# Fitting an antibody around an aspartate in a carboxypeptidase regulatory-like domain

An aspartate sits at the end of a proline-rich stretch of this target, a carboxypeptidase regulatory-like domain-containing protein from Sphaerotilaceae. Its negative charge stands out in a site made largely of nonpolar side chains. The binder is an antibody Fv with a heavy (VH) and a light (VL) variable domain. Every structure and every effect on binding described here is a computer prediction, and none has been measured.

Target sequence: MELQLLRADGSPAADALVSLSDAPVPMPDLAAVADAAGRVSLELPPLPGRFVFNVWLDGRSHELPCHLATPVDRLVLRLPG

Starting design: VH: EVQLVESGGGLVQPGGSLRLSCAASGFSISDVVMHWVRQAPGKGLEWVGWIQPVYGMTDYADSVKGRFTISADTSKNTAYLQMNSLRAEDTAVYYCAREIKSIWYWGQGTLVTVSS VL: DIQMTQSPSSLSASVGDRVTITCRASQDIFSFLAWYQQKPGKAPKLLIYSADKLHSGVPSRFSGSGSGTDFTLTISSLQPEDFATYYCQQNFQSPKTFGQGTKVEIK

Computed backbone of the complex, before any changes:
């Protein structure tokens, strides 16, 4: 799954650390750093259900719960303002 | 009681194949991630790969990719390591381990010796 | 791949000594670092996960610190059962690599 991370103003969240803190099935620790376009790939299960991402950016941590009704190849996550 | 028991180790010739088993008790492998790690005699620990047993998602170290296959049978509560095209450098004690939220619990290991 | 380098490779110490072992990652692994203890003929035993979190049942004389690339395992007062080999492991990304180990021996 590809994640597109955006700041509250819609600009790319470059260099953000993303980790998976919860998923519909057990997963190993998965973390990656977003590129300059705010993009990161994580090998996630192709499942519907609740995923929780932790995003660390600019000295701040954000918990982003995400409910997927169907499996997706790409997901956009926008940090709160 | 949580227990992991590896089996299937032994002596095998270079180019041969061997299948290791990791039988779990006291928990369901459907609730965890399973890892394989090996340790050559007198050497350090080398991660081999992992499996998510429900969906069969896997990843492997480059040193074994294409030769080793990790699988799981949740009905038997057992993970497997199929080793093909074995080389002398594959000689090691092979451990299985479960992971729950960064916490690994290890089995006792089984010895594989690859020698002509 | 992320290389993990431990220092020292071995040390000699007496019961009651404070022991410090370091681990360096070849890139930022944040706090995705574990410490293991291994005695001869036995499987590794988890001591510390997430860089500084003490695993259940591990004596409080063990502690971990650090983040980013530099990490430390400390044994505040070495006990006879602590003579073993210690490994760090990064759990940030695959392959989940280990340090080469630090052997702690009786002086």
């Amino acid at each position: 799954m590809e994640l597109q991370l955006l700041r509250a103003d819609g600009s790319p969240a470059a260099d953000a650390l993303v980790s998976l803190s919860d998923a519909p099935v057990p997963m190993p620790d998965l973390a990656a750093v977003a590129d300059a376009a705010g993009r990161v790939s994580l090998e996630l299960p192709p499942l519907p259900g609740r995923f929780v991402f932790n995003v660390w950016l600019d000295g701040r941590s954000h918990e982003l719960p995400c409910h997927l009704a169907t499996p997706v190849d790409r997901l956009v996550l926008r940090l709160p303002g | 009681e949580v227990q992991l028991v590896e089996s299937g180790g032994g002596l095998v010739q270079p180019g041969g194949s061997l299948r290791l088993s990791c039988a779990a008790s006291g928990f369901s492998i459907s609730d965890v991630v399973m890892h394989w790690v090996r340790q050559a005699p007198g050497k350090g620990l080398e991660w081999v790969g992992w499996i998510q047993p429900v969906y069969g998602m896997t990843d492997y170290a480059d040193s074994v990719k294409g030769r080793f296959t990790i699988s799981a049978d949740t009905s038997k509560n057992t993970a497997y390591l199929q080793m093909n095209s074995l080389r002398a450098e594959d000689t090691a004690v092979y451990y299985c381990a479960r992971e729950i939220k960064s916490i690994w619990y290890w089995g006792q290991g089984t010895l594989v010796t690859v020698s002509s | 791949d992320i290389q993990m380098t431990q220092s020292p490779s071995s040390l000699s110490a007496s019961v009651g000594d404070r022991v410090t072992i370091t681990c360096r990652a070849s890139q930022d692994i944040f706090s995705f670092l574990a410490w293991y203890q291994q005695k001869p003929g036995k499987a590794p035993k988890l001591l510390i996960y997430s860089a500084d979190k003490l695993h259940s049942g591990v004596p409080s004389r063990f502690s971990g610190s650090g983040s980013g690339t530099d990490f430390t395992l400390t044994i505040s007062s070495l006990q006879p059962e602590d003579f073993a080999t210690y490994y760090c492991q990064q759990n940030f990304q695959s392959p989940k690599t280990f340090g080469q180990g630090t052997k702690v021996e009786i002086k």

Residues are numbered sequentially along each chain, not by an antibody scheme. Binder residues are labelled VH or VL.

In the starting model, the aspartate, target D29, forms hydrogen bonds with VH S102 and VL N91 and, through its backbone, with VL K96. VH covers target V25 to P28 and a second loop around target P45, while VL reaches the strands bearing target L17, A31 and V33. Each round is compared with the working design, the best so far, which is initially the starting design.

## Round 1: VH D31S and VL F32M

Making VH D31S and VL F32M together is expected to hurt binding. VH D31, in CDR-H1, only grazes target P26, whereas the ring of VL F32, in CDR-L1, lies against target D29 and A31.

The pair removes a charge at the rim and exchanges a rigid ring for a flexible chain. The variant cannot be placed reliably on the target, so its contacts are unknown, and this round cannot divide the blame. Neither substitution is kept.

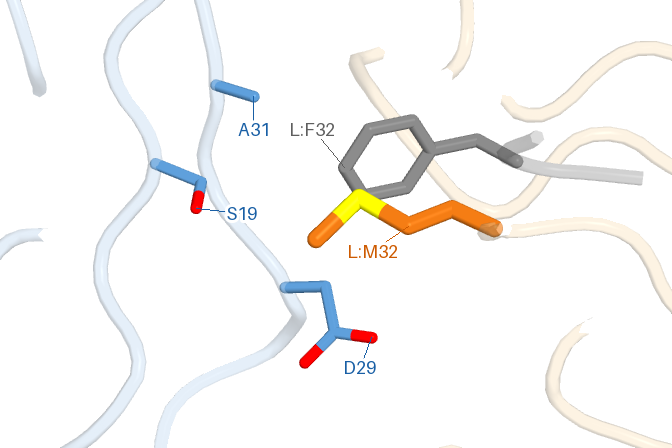
VL F32M is shown near target S19, D29 and A31, with the old side chain in gray, the new one in orange and the target's residues in blue. These views use one predicted model apiece and draw its polar contacts as dashes; the text follows the consensus of the predictions, so the two can differ.

## Round 2: VH D31S

On its own, VH D31S is also expected to hurt, and it is dropped. The aspartate's faint contact with target P26 does little to explain this, and the serine variant has no trustworthy model to inspect.

The result does change how to read round 1. Since VH D31S is unfavorable alone, that earlier loss need not have come from VL F32M.

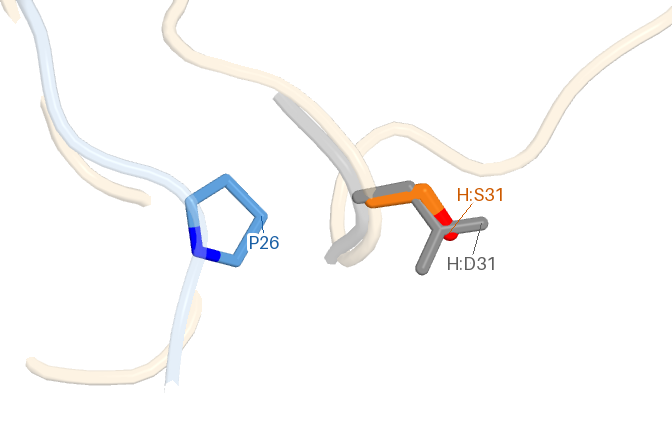
VH D31S is shown beside target P26.

## Round 3: VH S30A

VH S30A is expected to make no real difference to binding. Serine and alanine at this CDR-H1 position both just brush target P26. The substitution removes only a hydroxyl group, which apparently contributes little here. With nothing gained, the working design keeps its serine.

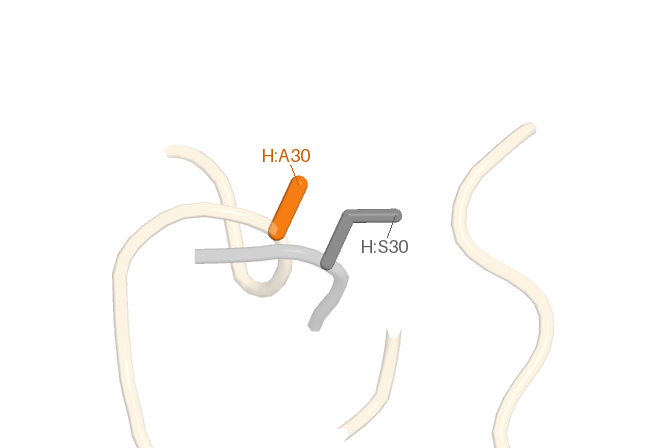
VH S30A is shown with no target residue close enough to be drawn.

## Round 4: VH W50F and VL F30K

The combination of VH W50F and VL F30K is expected to hurt. In the working design, VH W50 in CDR-H2 rests against target P28, and VL F30 in CDR-L1 covers target L17 and V33.

Phenylalanine offers a proline less ring surface than tryptophan does, and lysine brings a charge to a hydrophobic patch. Either could be costly, but the two are not separated and the modelled binding position becomes uncertain. Both are discarded.

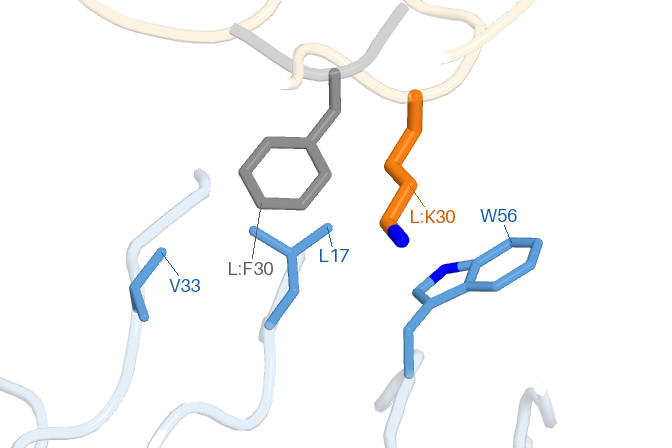
VL F30K is shown with target L17, V33 and W56.

## Round 5: VH S30H

A histidine at the edge of CDR-H1, VH S30H, is expected to hurt binding. The original serine hardly reaches target P26, and no dependable complex emerges for the histidine.

Because alanine is tolerated, losing the hydroxyl is an unlikely cause. The larger ring may crowd its surroundings or disturb the loop, though the contacts do not show this. Serine stays.

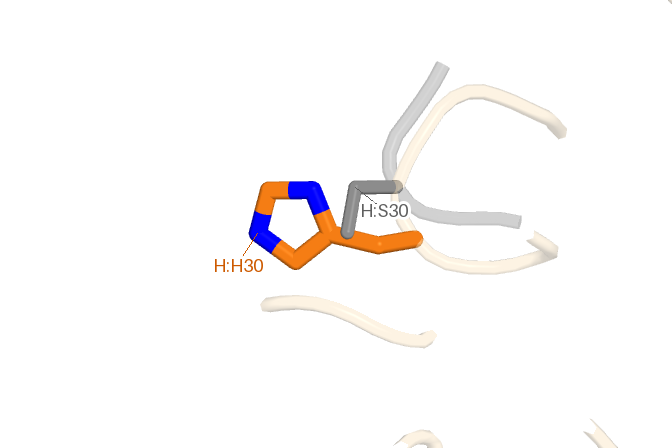
VH S30H is shown, with no target residue near enough to appear.

## Round 6: VH Y55N

VH Y55N is expected to hurt and is not adopted. The tyrosine extends from CDR-H2 to lie against target L47. Asparagine is shorter and more polar, so it probably cannot cover a leucine as the ring does. That remains an inference, since the variant's position on the target is unresolved.

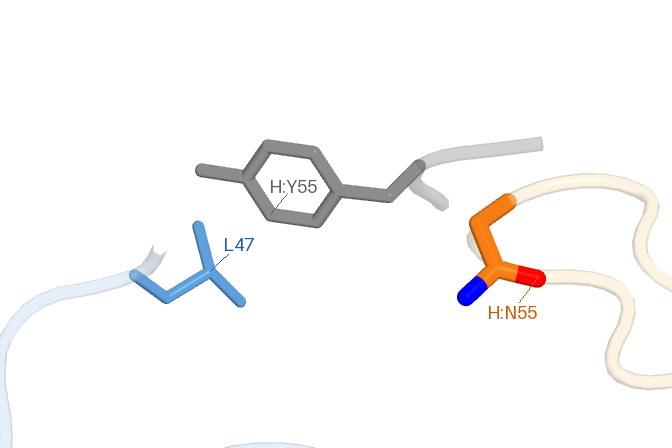
VH Y55N is shown next to target L47.

## Round 7: VL F32I

With VL F32I, the change is expected to hurt binding. The phenylalanine contacts target D29 and A31, while the isoleucine variant yields no reliable arrangement of the two proteins.

Both residues are hydrophobic, so shape is the likelier issue. Isoleucine branches right next to the backbone and has less reach, which may suit this spot poorly. The working design is unchanged.

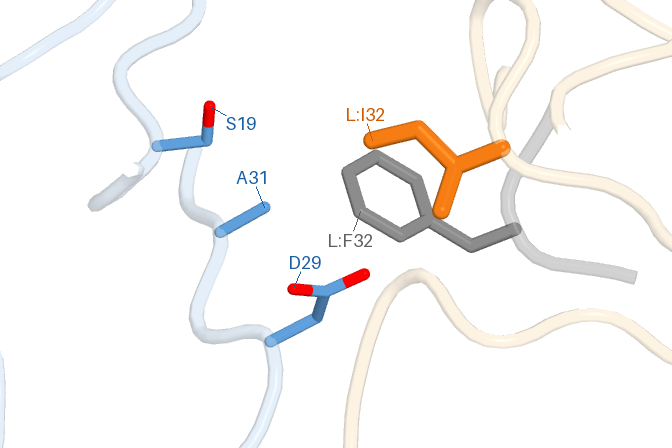
VL F32I is shown with target S19, D29 and A31.

## Round 8: VL F92V

Shrinking a CDR-L3 side chain with VL F92V is expected to hurt. The phenylalanine spans target L17 and A31, which lie on separate strands. Valine is nonpolar too, but may be too short to bridge them. There is no credible model of the variant complex to confirm this, and phenylalanine is retained.

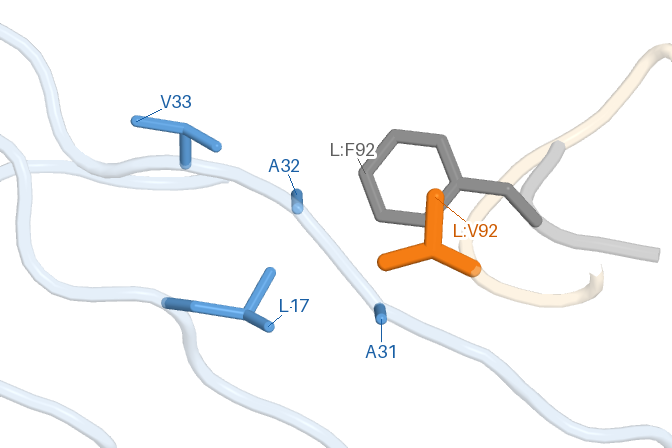
VL F92V is shown with target L17, A31, A32 and V33.

## Round 9: VH M57L and VL N91D

Together, VH M57L and VL N91D are expected to hurt. VH M57 in CDR-H2 fits against target M27, L44 and P45, touching both loops. VL N91 in CDR-L3 lies against target D29 and forms a hydrogen bond with it.

Leucine is less able than methionine to bend into an irregular space. Aspartate would put a negative charge beside target D29, where VH E99 already supplies one. Repulsion is a plausible cause, but with two changes and an uncertain structure, neither can be singled out. Both are left behind.

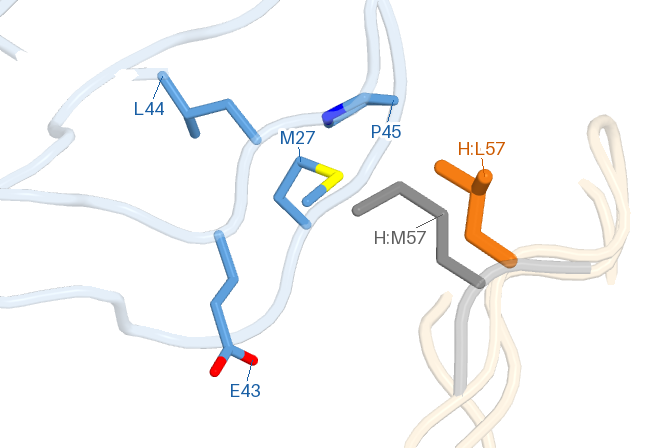
VH M57L is shown among target M27, E43, L44 and P45.

## Round 10: VH Q52S

VH Q52S is expected to help binding, and it enters the working design. The glutamine, in CDR-H2, touches target V25 and forms a hydrogen bond with the backbone of target P26. Serine keeps that bond but gives up the contact with target V25, which VH V54 now makes.

The smaller side chain seems to let the loop settle so that one valine meets another. Shortening a residue can pay when its polar role survives and a neighbor takes over the packing.

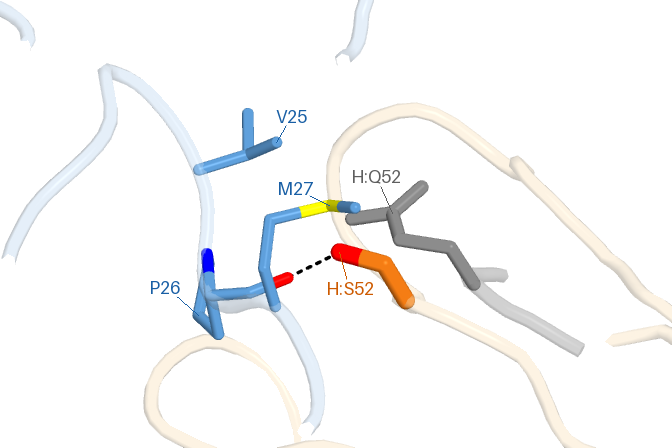
VH Q52S is shown with target V25, P26 and M27.

## Round 11: VH V33I and VH E99M

The double substitution VH V33I/E99M is expected to hurt relative to the new working design. VH V33 in CDR-H1 nestles against target P26, M27 and P28. VH E99 in CDR-H3 touches target P28, with its negative charge close to that of target D29.

Methionine would remove this repulsion, but it also removes a polar group, and isoleucine adds bulk to what may already be a snug fit. The variant does not dock convincingly, and the individual effects remain unknown. Neither change is carried forward.

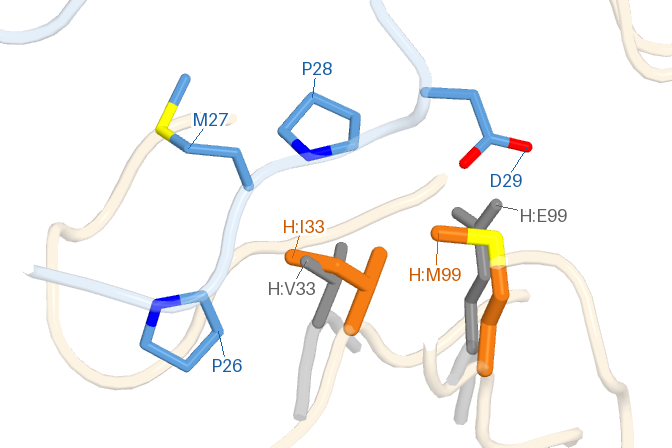
VH V33I/E99M is shown with target P26, M27, P28 and D29.

## Round 12: VL F30L

VL F30L is expected to help a great deal, and it joins VH Q52S in the working design. Phenylalanine contacts target L17 and V33. Leucine keeps target L17 but meets target W56 in place of V33.

The modelled interface shifts elsewhere too. VL D28 reaches target L17, VH V54 reaches target P26, and VH E99 gains a hydrogen bond with the backbone of target D29. Meanwhile, VL F32 loses touch with target A31, and VL N91 loses its hydrogen bond with target D29. A compact hydrophobic residue may let the whole Fv sit better, so the gain probably extends beyond the leucine's own contacts.

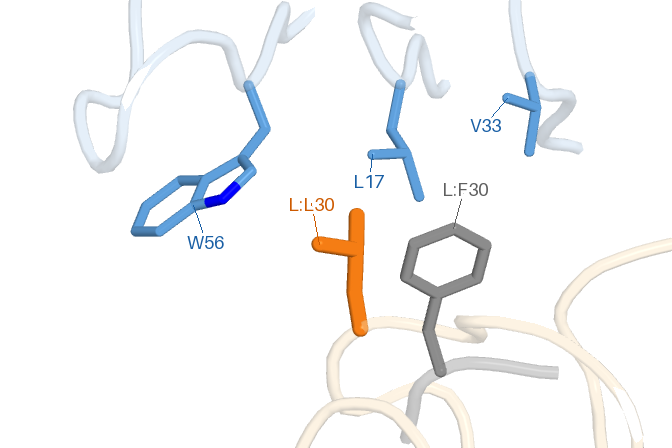
VL F30L is shown with target L17, V33 and W56.

## Round 13: VL F32M and VL N91R

Introducing VL F32M/N91R is expected to help, and both substitutions are kept. By now, VL F32 touches target S19 and D29. Methionine preserves these contacts and recovers target A31. VL N91 merely rests against target D29, whereas arginine also forms a salt bridge with it.

A positive charge suits a spot where target D29 and VH E99 lie close together, and unbranched methionine may adapt where isoleucine could not. The gain belongs to the pair, since neither change is tested alone. VL F32M was also part of the losing variant in round 1, a reminder to judge a substitution in context.

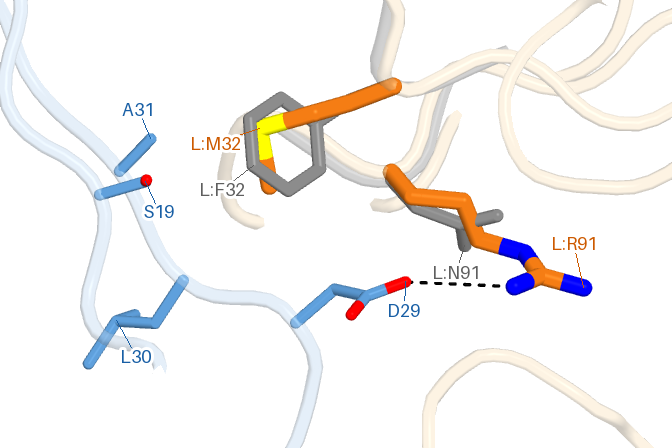
VL F32M/N91R is shown with target S19, D29, L30 and A31.

## Round 14: VL R91I

Replacing the new arginine through VL R91I is expected to hurt. Isoleucine still touches target D29 but cannot form the salt bridge, and VL M32 loses contact with target S19.

VH D59 also moves away from the like charge of target E43, yet any relief is evidently too small to compensate. The comparison suggests that arginine offers more than packing, and it stays.

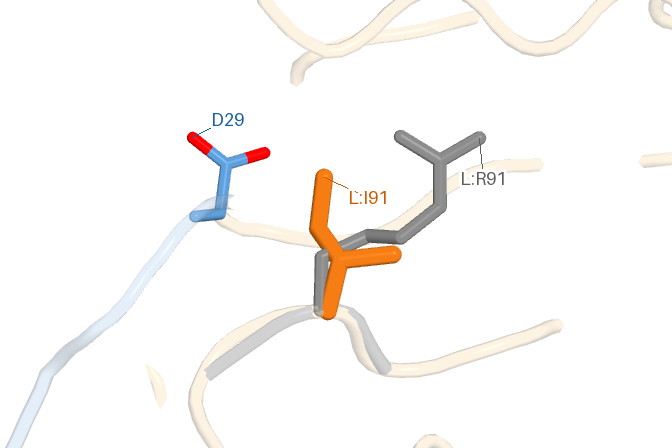
VL R91I is shown beside target D29.

## Round 15: VL R91W

VL R91W is expected to hurt badly, so arginine is again retained. Tryptophan lies against target D29 without a salt bridge, and VL M32 once more parts from target S19.

These losses resemble those with isoleucine and do not explain the larger penalty. A broad, rigid ring may be harder to accommodate beside a charged group.

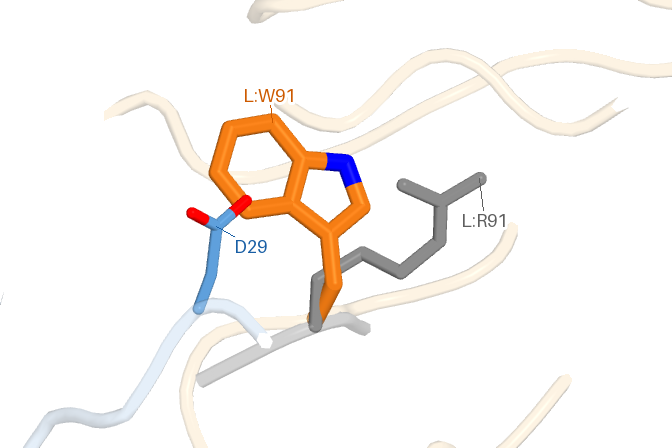
VL R91W is shown beside target D29.

## The resulting design

The best design is the one reached in round 13, carrying VH Q52S and VL F30L/F32M/N91R. It is predicted to bind far better than the starting design, and its interface is modelled with confidence.

Final design: VH: EVQLVESGGGLVQPGGSLRLSCAASGFSISDVVMHWVRQAPGKGLEWVGWISPVYGMTDYADSVKGRFTISADTSKNTAYLQMNSLRAEDTAVYYCAREIKSIWYWGQGTLVTVSS VL: DIQMTQSPSSLSASVGDRVTITCRASQDILSMLAWYQQKPGKAPKLLIYSADKLHSGVPSRFSGSGSGTDFTLTISSLQPEDFATYYCQQRFQSPKTFGQGTKVEIK

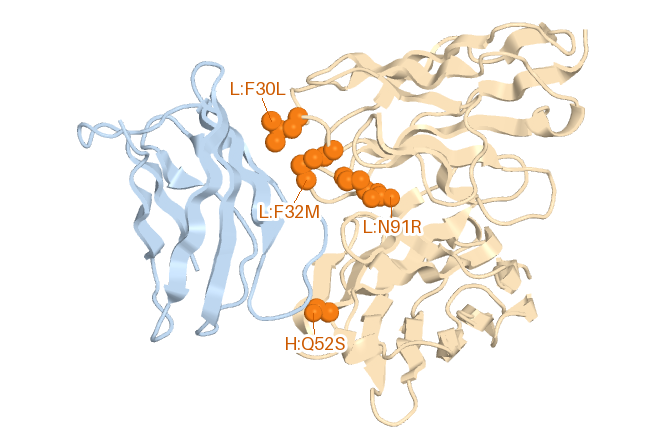
The final complex is shown with the target in pale blue, the binder in pale orange and the side chains that differ from the start as orange spheres.

## What this target wants from a binder

Around target D29, the predictions favor a positive charge supported by hydrogen bonds. VL R91 supplies the salt bridge, VH S102 bonds to the aspartate, and VL K96 and VH E99 engage its backbone. Isoleucine and especially tryptophan are disfavored at VL 91, and an acidic residue there is suspect.

Along the target's loops, the predictions favor nonpolar cover with a small hydrogen-bonding residue at VH 52. VH V33, W50 and V54 line target V25 to P28, while VH S52 holds the backbone of target P26. VH Y55 and M57 extend the cover to target L44 through L47. Of these nonpolar residues, only the tyrosine is changed on its own, and asparagine is a poor replacement.

On the strands, the favored side chains are hydrophobic and of particular shapes: leucine at VL 30 against target L17 and W56, phenylalanine at VL 92 across target L17 and A31 to V33, and methionine at VL 32 alongside VL R91. The predictions argue against the short, branched alternatives isoleucine at VL 32 and valine at VL 92. At the rim, they favor keeping VH 30 small and VH D31 in place, even though both make so little contact with the target.